The starting design is a 121-residue nanobody modelled against a largely helical surface of the KfrA N-terminal DNA-binding domain-containing protein from Variovorax paradoxus.

Target: MDGYCRERASELAKRVCSVPTLRAAQTELAEAMKAHIDFGMARGRSWVAAELTESNERFGEVLHAGCPGLDAACLEPRYRARTASIVASTAALQREEMELQVKRERTRVETQRLAAEIAAMNQSARARPAPQVR

Starting design: QVQLQESGGGVVGPGGSLRLACAFSGRTSNIIVEAWFRQTPGEERDFVAAIVPVLGMISYGDFVEGRFTITRDNAKNTVNLQMNFLKPEDTADYYCAAFLLKGRGSEIEYWGQGTQVTVSS

Predicted structure:
């Protein structure tokens, strides 16, 4: 199994690792978190891993507040909701990256068009004889 | 304050291997992410690899394709990058980095000075 269940001794981790459906839900959450980190880090969003780490600590606090007895029926839907939230955040990053790429391409095309217009104007100006001074 | 010192760069033939190390010193207990980046002249830095110890997660840049392995040596307080099957495209300055969060909206990053890796035929 993964390092989560081997390396964690909290009462929450003990409950998660002892209940198959919770262990599966935690695994899916971990996979969503990793995909988020992988995407963000690869696109120059260096802070996604640090931000996700901090927000994951807050998630643990929310679980204890909402599920003080750490009941599996209470925990499982909260794990699934957290996973859905992270998947949505990754999708938001993907949309932002796509929008930036579209904007860069529009800028590149417009810059090329303006450069071609300036070049044509300069060629036309060079083809004309200098004005005669009388 | 955190100080990073890279070592292990050098020249190697295609298909060769190198092992980079980054030694961390100072107030290292607040580090959240330990990472490697690389940069070629005139280009932006590329993400190579990261460890997020609290989450038990490791991330690699797409170009790594299983050839590099990032590991942490807790006893030496170092992060290592084992690079195998090196290609000329891997030629770059390699930087280690540490990322911390200091309260909401306060991001602190530390960078090493870089170590050159050259892969030439």
């Amino acid at each position: 199994m993964d390092g989560y269940c081997r390396e964690r001794a909290s009462e929450l981790a003990k409950r998660v690792c002892s209940v198959p459906t919770l262990r599966a839900a935690q695994t899916e959450l971990a996979e969503a978190m990793k995909a988020h980190i992988d995407f963000g880090m690869a696109r120059g969003r260096s802070w996604v891993a640090a931000e996700l780490t901090e927000s994951n600590e807050r998630f643990g606090e929310v679980l204890h507040a909402g599920c003080p007895g750490l009941d599996a029926a209470c925990l499982e839907p909260r794990y699934r909701a957290r996973t859905a939230s992270i998947v949505a955040s990754t999708a938001a990053l993907q949309r932002e990256e796509m929008e930036l790429q579209v904007k860069r391409e529009r800028t590149r095309v417009e810059t090329q068009r303006l450069a071609a217009e300036i070049a044509a104007m300069n060629q036309s100006a060079r083809a004309r004889p200098a004005p005669q001074v009388r | 304050q955190v100080q990073l010192q890279e070592s292990g760069g050098g020249v190697v033939g295609p298909g060769g291997s190198l092992r980079l190390a980054c030694a961390f010193s100072g107030r290292t207990s607040n580090i959240i992410v330990e990472a490697w980046f690389r940069q070629t002249p005139g280009e932006e830095r590329d993400f190579v690899a990261a460890i997020v110890p609290v989450l038990g997660m490791i991330s690699y840049g797409d170009f790594v394709e299983g050839r590099f392995t990032i590991t942490r040596d807790n006893a030496k307080n170092t992060v290592n990058l084992q690079m195998n099957f090196l290609k000329p495209e891997d030629t770059a300055d390699y930087y280690c980095a540490a990322f911390l969060l200091k309260g909401r909206g306060s991001e602190i990053e530390y960078w090493g000075q870089g170590t050159q890796v050259t892969v030439s035929s």

All structures and effects on binding described here come from computation, not experiment. Numbering is sequential along each chain rather than by an antibody scheme, and replacements are always in the binder.

CDR2 lies along the target's helix from A30 to D38, with binder L55 and M57 against target M33 and binder S59 hydrogen-bonded to target D38. In CDR1, I32 and V33 rest on the neighbouring target helix around A50, while CDR3 gathers around target W47. From the framework, F47 contacts target M41 and A42, and D62 forms a salt bridge with target R43. Each round is compared with the baseline, the best design up to that point.

## Round 1: position 59

S59→L in CDR2 is predicted to bind far worse, and the baseline stays. Serine hydrogen-bonds to target D38, whereas the leucine variant has no reliable placement on the target. Leucine cannot donate a side-chain hydrogen bond and puts nonpolar bulk beside a carboxylate, either of which could account for the loss.

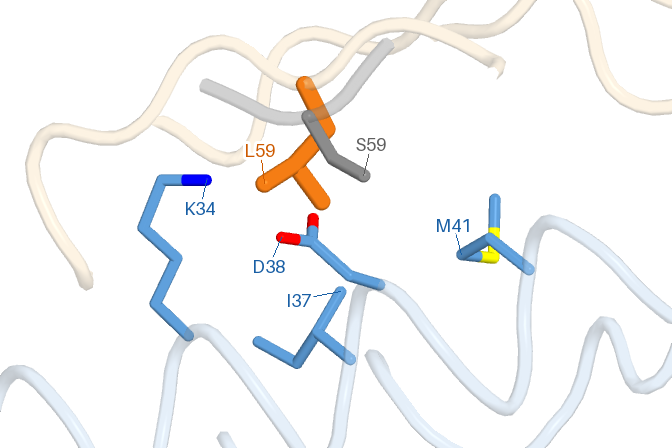
S59→L beside target K34, I37, D38 and M41, with the old side chain gray, the new one orange and target residues blue. Dashes in these pictures mark polar contacts in a single prediction; the text goes by what most predictions agree on, which may be fewer bonds.

## Round 2: position 57

With M57→I in CDR2, predicted binding is improved, and this becomes the baseline. Methionine lies against target A30, M33 and K34; isoleucine keeps M33 and K34 and trades A30 for I37. A branched, less flexible side chain plausibly suits the hydrophobic patch that M33 and I37 form on adjacent helical turns.

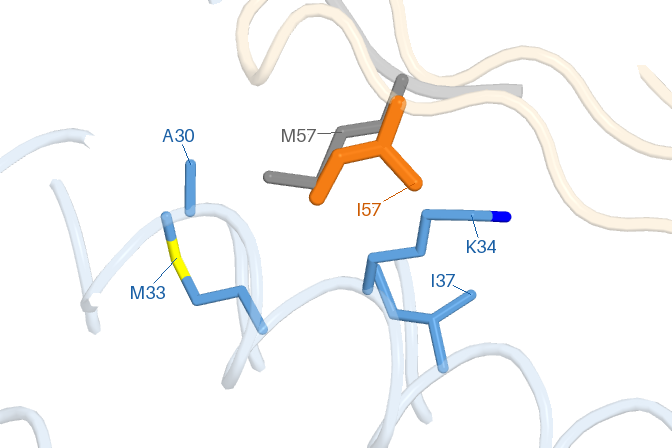
M57→I with target A30, M33, K34 and I37.

## Round 3: positions 32, 106 and 108

Together, I32→V, S106→D and I108→F are predicted to stabilize the complex, and all are carried forward. In CDR1, valine keeps isoleucine's contacts with target A50 and T53. In CDR3, position 106 has no persistent target contact before or after, and position 108 loses a marginal one with target W47.

Elsewhere, binder L55 gains target L52, while binder L101 loses target W47 and A50 and binder E107 stops packing against W47. These shifts do not clearly explain the gain, and no single replacement can be credited.

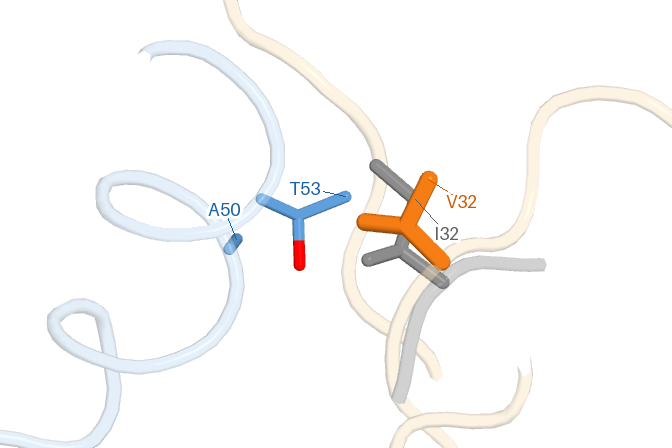
I32→V with target A50 and T53.

## Round 4: position 101

L101→I in CDR3 leaves predicted binding essentially unchanged, so leucine stays. Both isomers rest against target E54, suggesting that this contact tolerates a change in branching. Binder F37 loses its contact with target S46 at no evident cost.

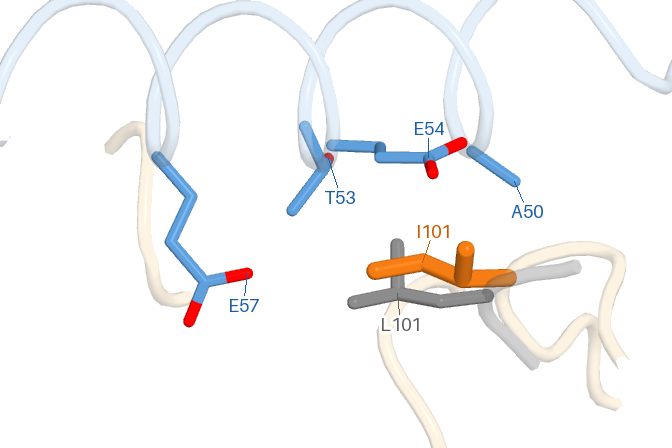
L101→I with target A50, T53, E54 and E57.

## Round 5: positions 52, 54 and 59

The combination of V52→I, V54→S and S59→R is predicted to destabilize the complex greatly and is discarded. In the baseline, V52 grazes target I37, A49 and T53, V54 contacts target T53 and hydrogen-bonds through its backbone to target R8, and S59 bonds to target D38. The variant has no dependable pose. Arginine could in principle pair with D38 but may be too long for the space, although the other replacements could also be responsible.

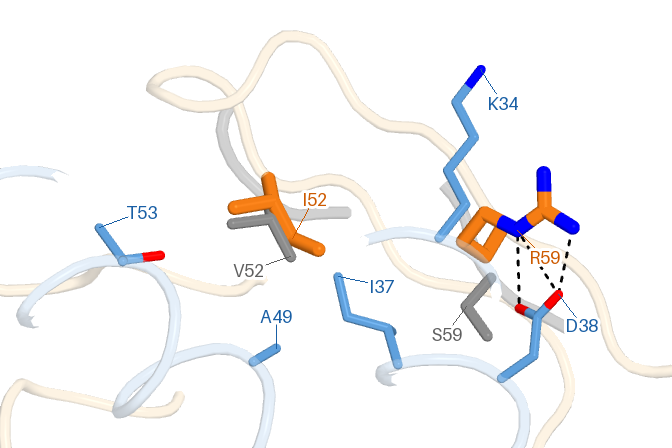
S59→R and V52→I with target K34, I37, D38, A49 and T53.

## Round 6: positions 55 and 59

Pairing L55→S with S59→Q greatly reduces predicted binding, and the baseline holds. L55 normally sits among target M33, L52, T53 and N56, a partly hydrophobic site that a small, polar serine would fill poorly. Glutamine can donate a hydrogen bond but reaches farther than the serine that meets target D38. With no credible pose for the variant, both explanations remain inferences.

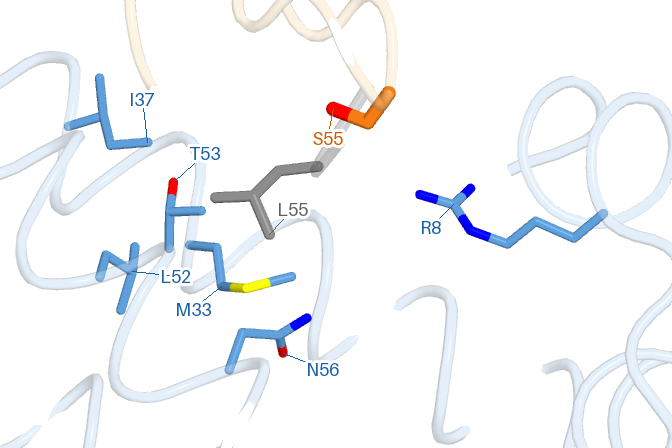
L55→S, with the variant laid onto the earlier design's pose, near target R8, M33, I37, L52, T53 and N56.

## Round 7: position 58

After I58→T in CDR2, predicted binding is about the same, and isoleucine is retained. Either residue hydrogen-bonds to target K34 through its backbone, which probably explains why the side chain matters little. Binder L55 loses its contact with target L52 without an apparent penalty.

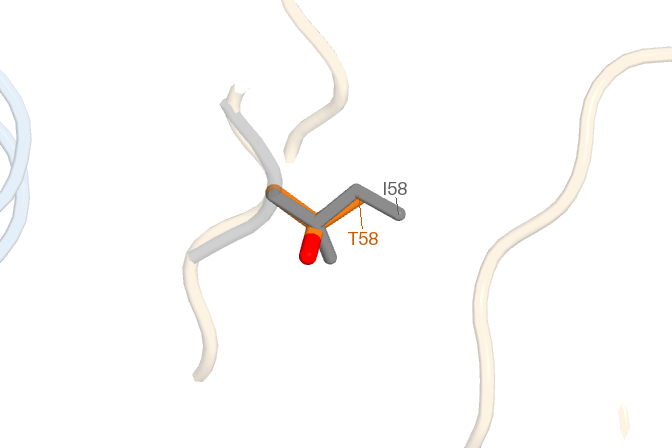
I58→T, with no target residue close enough to be drawn.

## Round 8: positions 55, 99 and 102

A variant carrying L55→Q, F99→L and K102→R is predicted to bind much worse and is set aside. Glutamine keeps target M33 but gives up leucine's contacts with L52, T53 and N56. Position 99 still meets target S46, and R102 forms a salt bridge with target E54, where lysine only brushed E51.

Binder F108 gains target M41 and S46, while binder V33 loses target A49 and A50 and binder F37 loses S46. The lost packing may outweigh the new salt bridge, but the individual effects cannot be separated.

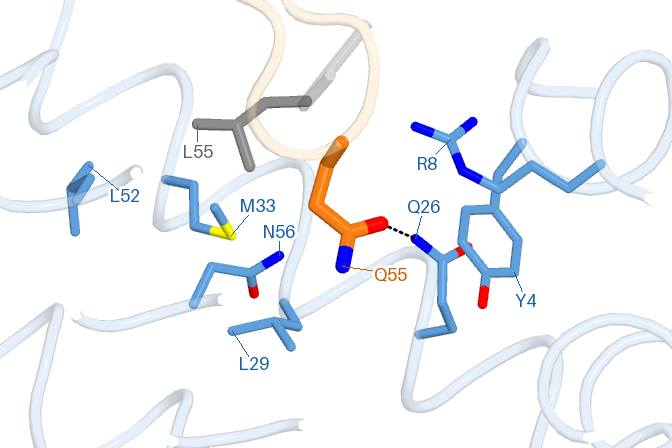
L55→Q with target Y4, R8, Q26, L29, M33, L52 and N56.

## Round 9: positions 55, 59 and 100

Predicted binding falls sharply with L55→D, S59→K and L100→I, and none is kept. The variant cannot be placed with confidence. Aspartate would bring a charge to leucine's site by target M33 and L52, and lysine would put a long chain where serine bonds to target D38. L100 has only a glancing contact with target A50, so the CDR2 replacements seem the likelier causes.

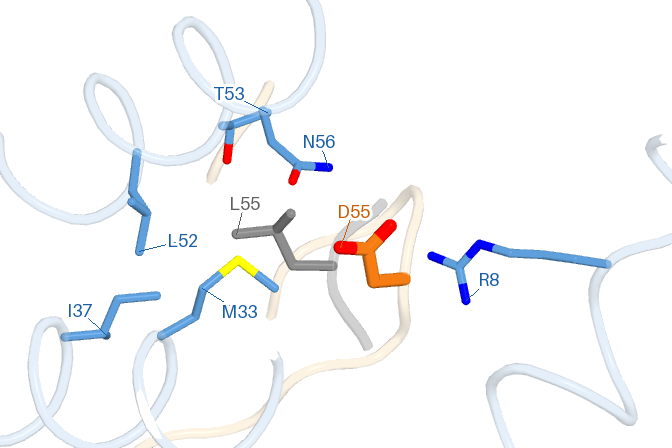
L55→D, with the variant laid onto the earlier design's pose, near target R8, M33, I37, L52, T53 and N56.

## Round 10: positions 54 and 99

The pair V54→A and F99→Y is predicted to bind better and becomes the baseline. Alanine only skims target R8 and T53, giving up valine's backbone hydrogen bond and packing. Tyrosine extends phenylalanine's contact with target S46 to W47 and A50.

Binder D106 now lies against target G44 and R45 and makes a backbone hydrogen bond with S46, while binder V33 loses target A50 and binder F37 loses S46. Closer seating of CDR3 on the target's loop and helix start may explain the gain, though neither replacement is tested alone.

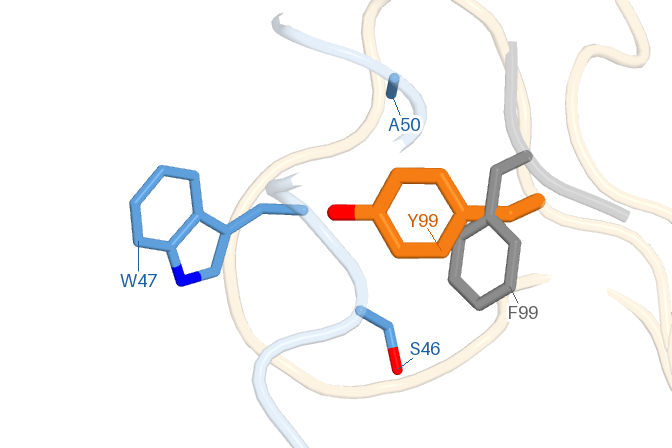
F99→Y with target S46, W47 and A50.

## Round 11: position 59

On its own, S59→Q is predicted to destabilize the complex severely, so serine stays. The baseline's hydrogen bond to target D38 gives way to a model with no trustworthy pose. This replacement could therefore have been enough to cause the result in round 6. Polarity is evidently insufficient here, and serine's short reach probably matters too.

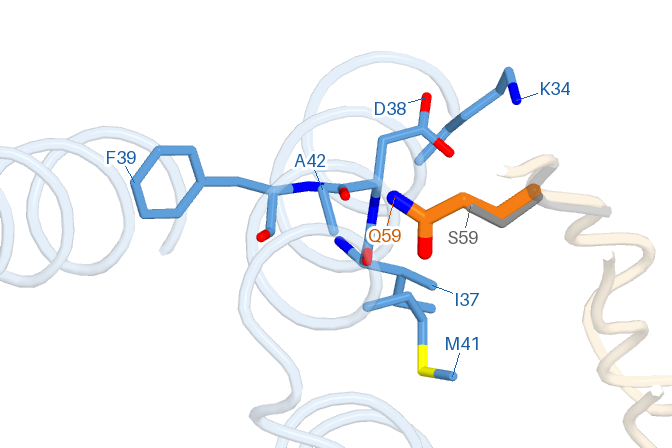
S59→Q, with the variant laid onto the earlier design's pose, near target K34, I37, D38, F39, M41 and A42.

## Round 12: positions 52 and 106

With V52→T and D106→L, predicted binding is greatly reduced, and the baseline is kept. Threonine makes the same faint contacts as valine with target I37, A49 and T53. Aspartate rests on target G44 and R45 and hydrogen-bonds to S46 and W47, whereas leucine holds no lasting contact.

Binder Y99 also loses target A50 and binder F108 loses target M41 and S46, although binder V33 regains A50. The pattern points to CDR3 loosening without its aspartate, but a contribution from threonine cannot be excluded.

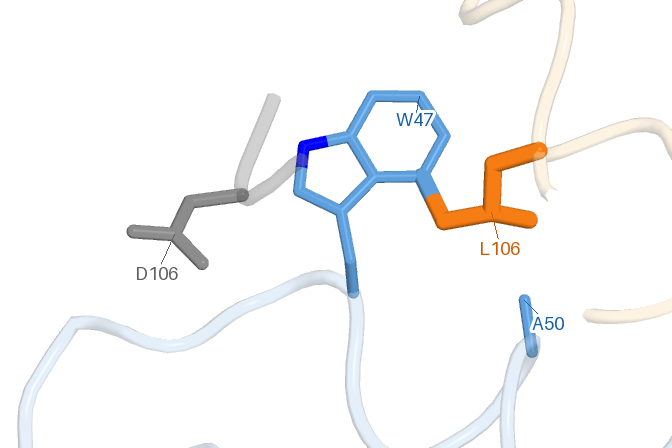
D106→L, with the old binder laid onto the new pose, near target W47 and A50.

## Round 13: positions 55 and 101

Combining L55→M and L101→M gives a design predicted to bind worse, and both leucines stay. M55 keeps target L52, T53 and N56 but loses M33, while M101 adds target T53 to the existing E54 contact. Losing M33, or the greater flexibility of methionine, may cost more than the added contact returns.

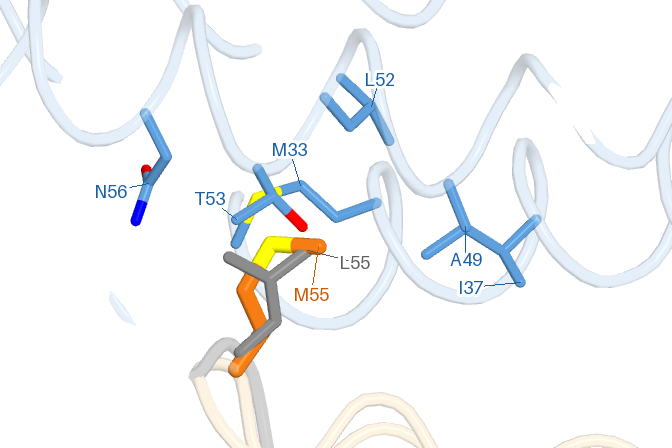
L55→M with target M33, I37, A49, L52, T53 and N56.

## Round 14: positions 52 and 101

V52→K together with L101→G is predicted to bind far worse and is not adopted. No convincing pose emerges. Lysine would put a long, charged chain where valine sits lightly by target I37, A49 and T53. Glycine removes the side chain that meets target E54 and may make CDR3 more mobile. Either could be at fault.

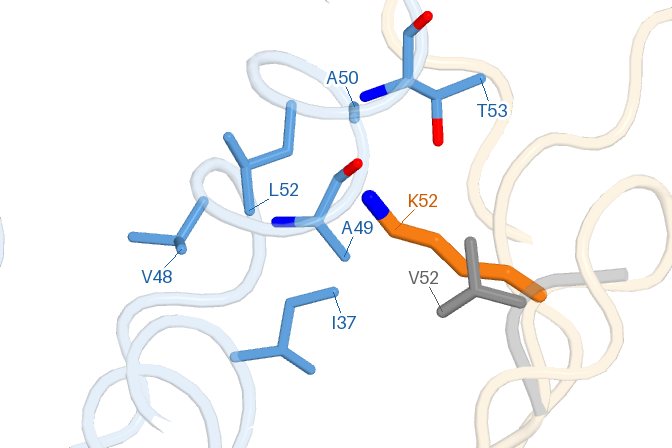
V52→K, with the variant laid onto the earlier design's pose, near target I37, V48, A49, A50, L52 and T53.

## Round 15: positions 55, 59 and 101

The set L55→I, S59→A and L101→E is predicted to destabilize the complex strongly, leaving the baseline in place. Isoleucine retains only target N56, losing M33, L52 and T53. Alanine merely grazes target I37 and D38 and lacks serine's hydrogen bond. Glutamate loses leucine's contact with target E54, perhaps through charge repulsion.

Binder V32 also loses target T53, and binder D106 loses target R45. With contacts lost across all the CDRs, no one replacement can be singled out.

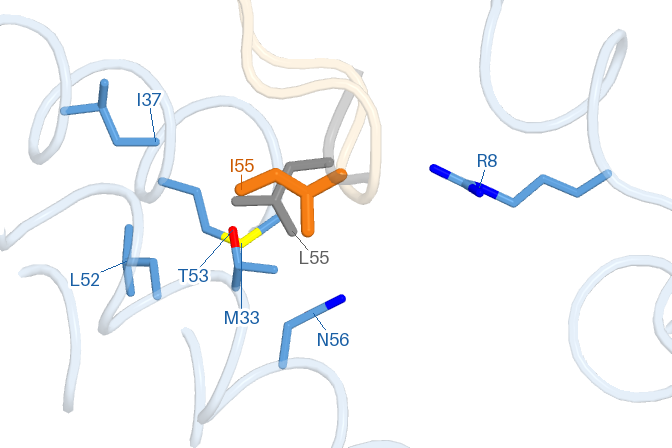
L55→I with target R8, M33, I37, L52, T53 and N56.

## Round 16: position 106

The reversion D106→S reduces predicted binding, so aspartate stays. Serine only brushes target W47, giving up the contacts with G44 and R45 and the hydrogen bonds to S46 and W47. This isolates a benefit of aspartate in the current baseline, although it showed no persistent contact when introduced in round 3. Its carboxylate may suit the hydrogen-bond donors at the start of the target helix better than serine or leucine does.

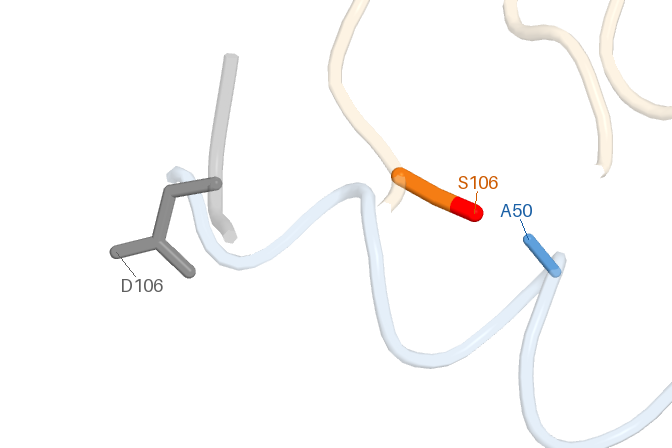
D106→S, with the old binder laid onto the new pose, near target A50.

## What the predictions favor

The best design is the round 10 baseline, carrying I32→V, V54→A, M57→I, F99→Y, S106→D and I108→F. It is predicted to bind far better than the start, and its interface is modelled with confidence.

Final design: QVQLQESGGGVVGPGGSLRLACAFSGRTSNIVVEAWFRQTPGEERDFVAAIVPALGIISYGDFVEGRFTITRDNAKNTVNLQMNFLKPEDTADYYCAAYLLKGRGDEFEYWGQGTQVTVSS

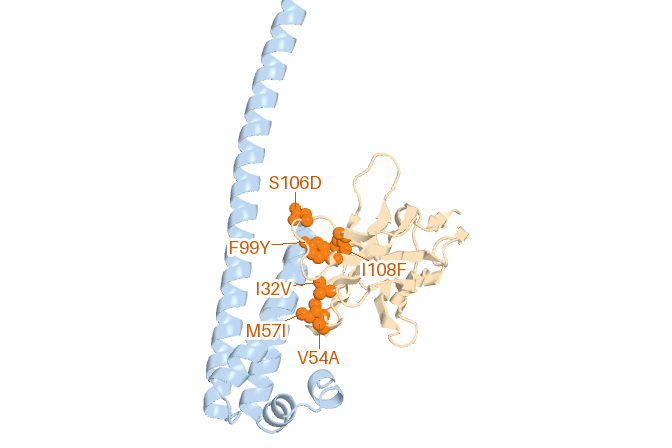
The whole final complex, with the target pale blue, the binder pale orange and side chains that differ from the start as orange spheres.

In CDR2, the predictions favor branched hydrophobic side chains beside a short hydrogen-bond donor: L55 among target M33, L52, T53 and N56, I57 on target M33, K34 and I37, and S59 at target D38. Every variant that changes position 55 or 59 is predicted to bind worse, though only position 59 is tested alone. Position 58 reaches target K34 through its backbone and accepts isoleucine or threonine.

In CDR3, the favored arrangement surrounds the target's stretch from G44 to W47. D106 supplies hydrogen bonds, supported by a backbone bond from binder G105 to target W47. The aromatic Y99 covers target S46, W47 and A50, and F108 meets target M41 and S46, though neither ring's contribution is isolated. Leucine or isoleucine serves at position 101 against target E54. Outside these loops, binder V32 rests on target A50 and T53, and binder F47 on target M41.

The predictions argue most directly against enlarging S59 or giving up D106. Evidence from combined replacements also discourages polar or reshaped side chains at 55, lysine at 52, and glycine or glutamate at 101.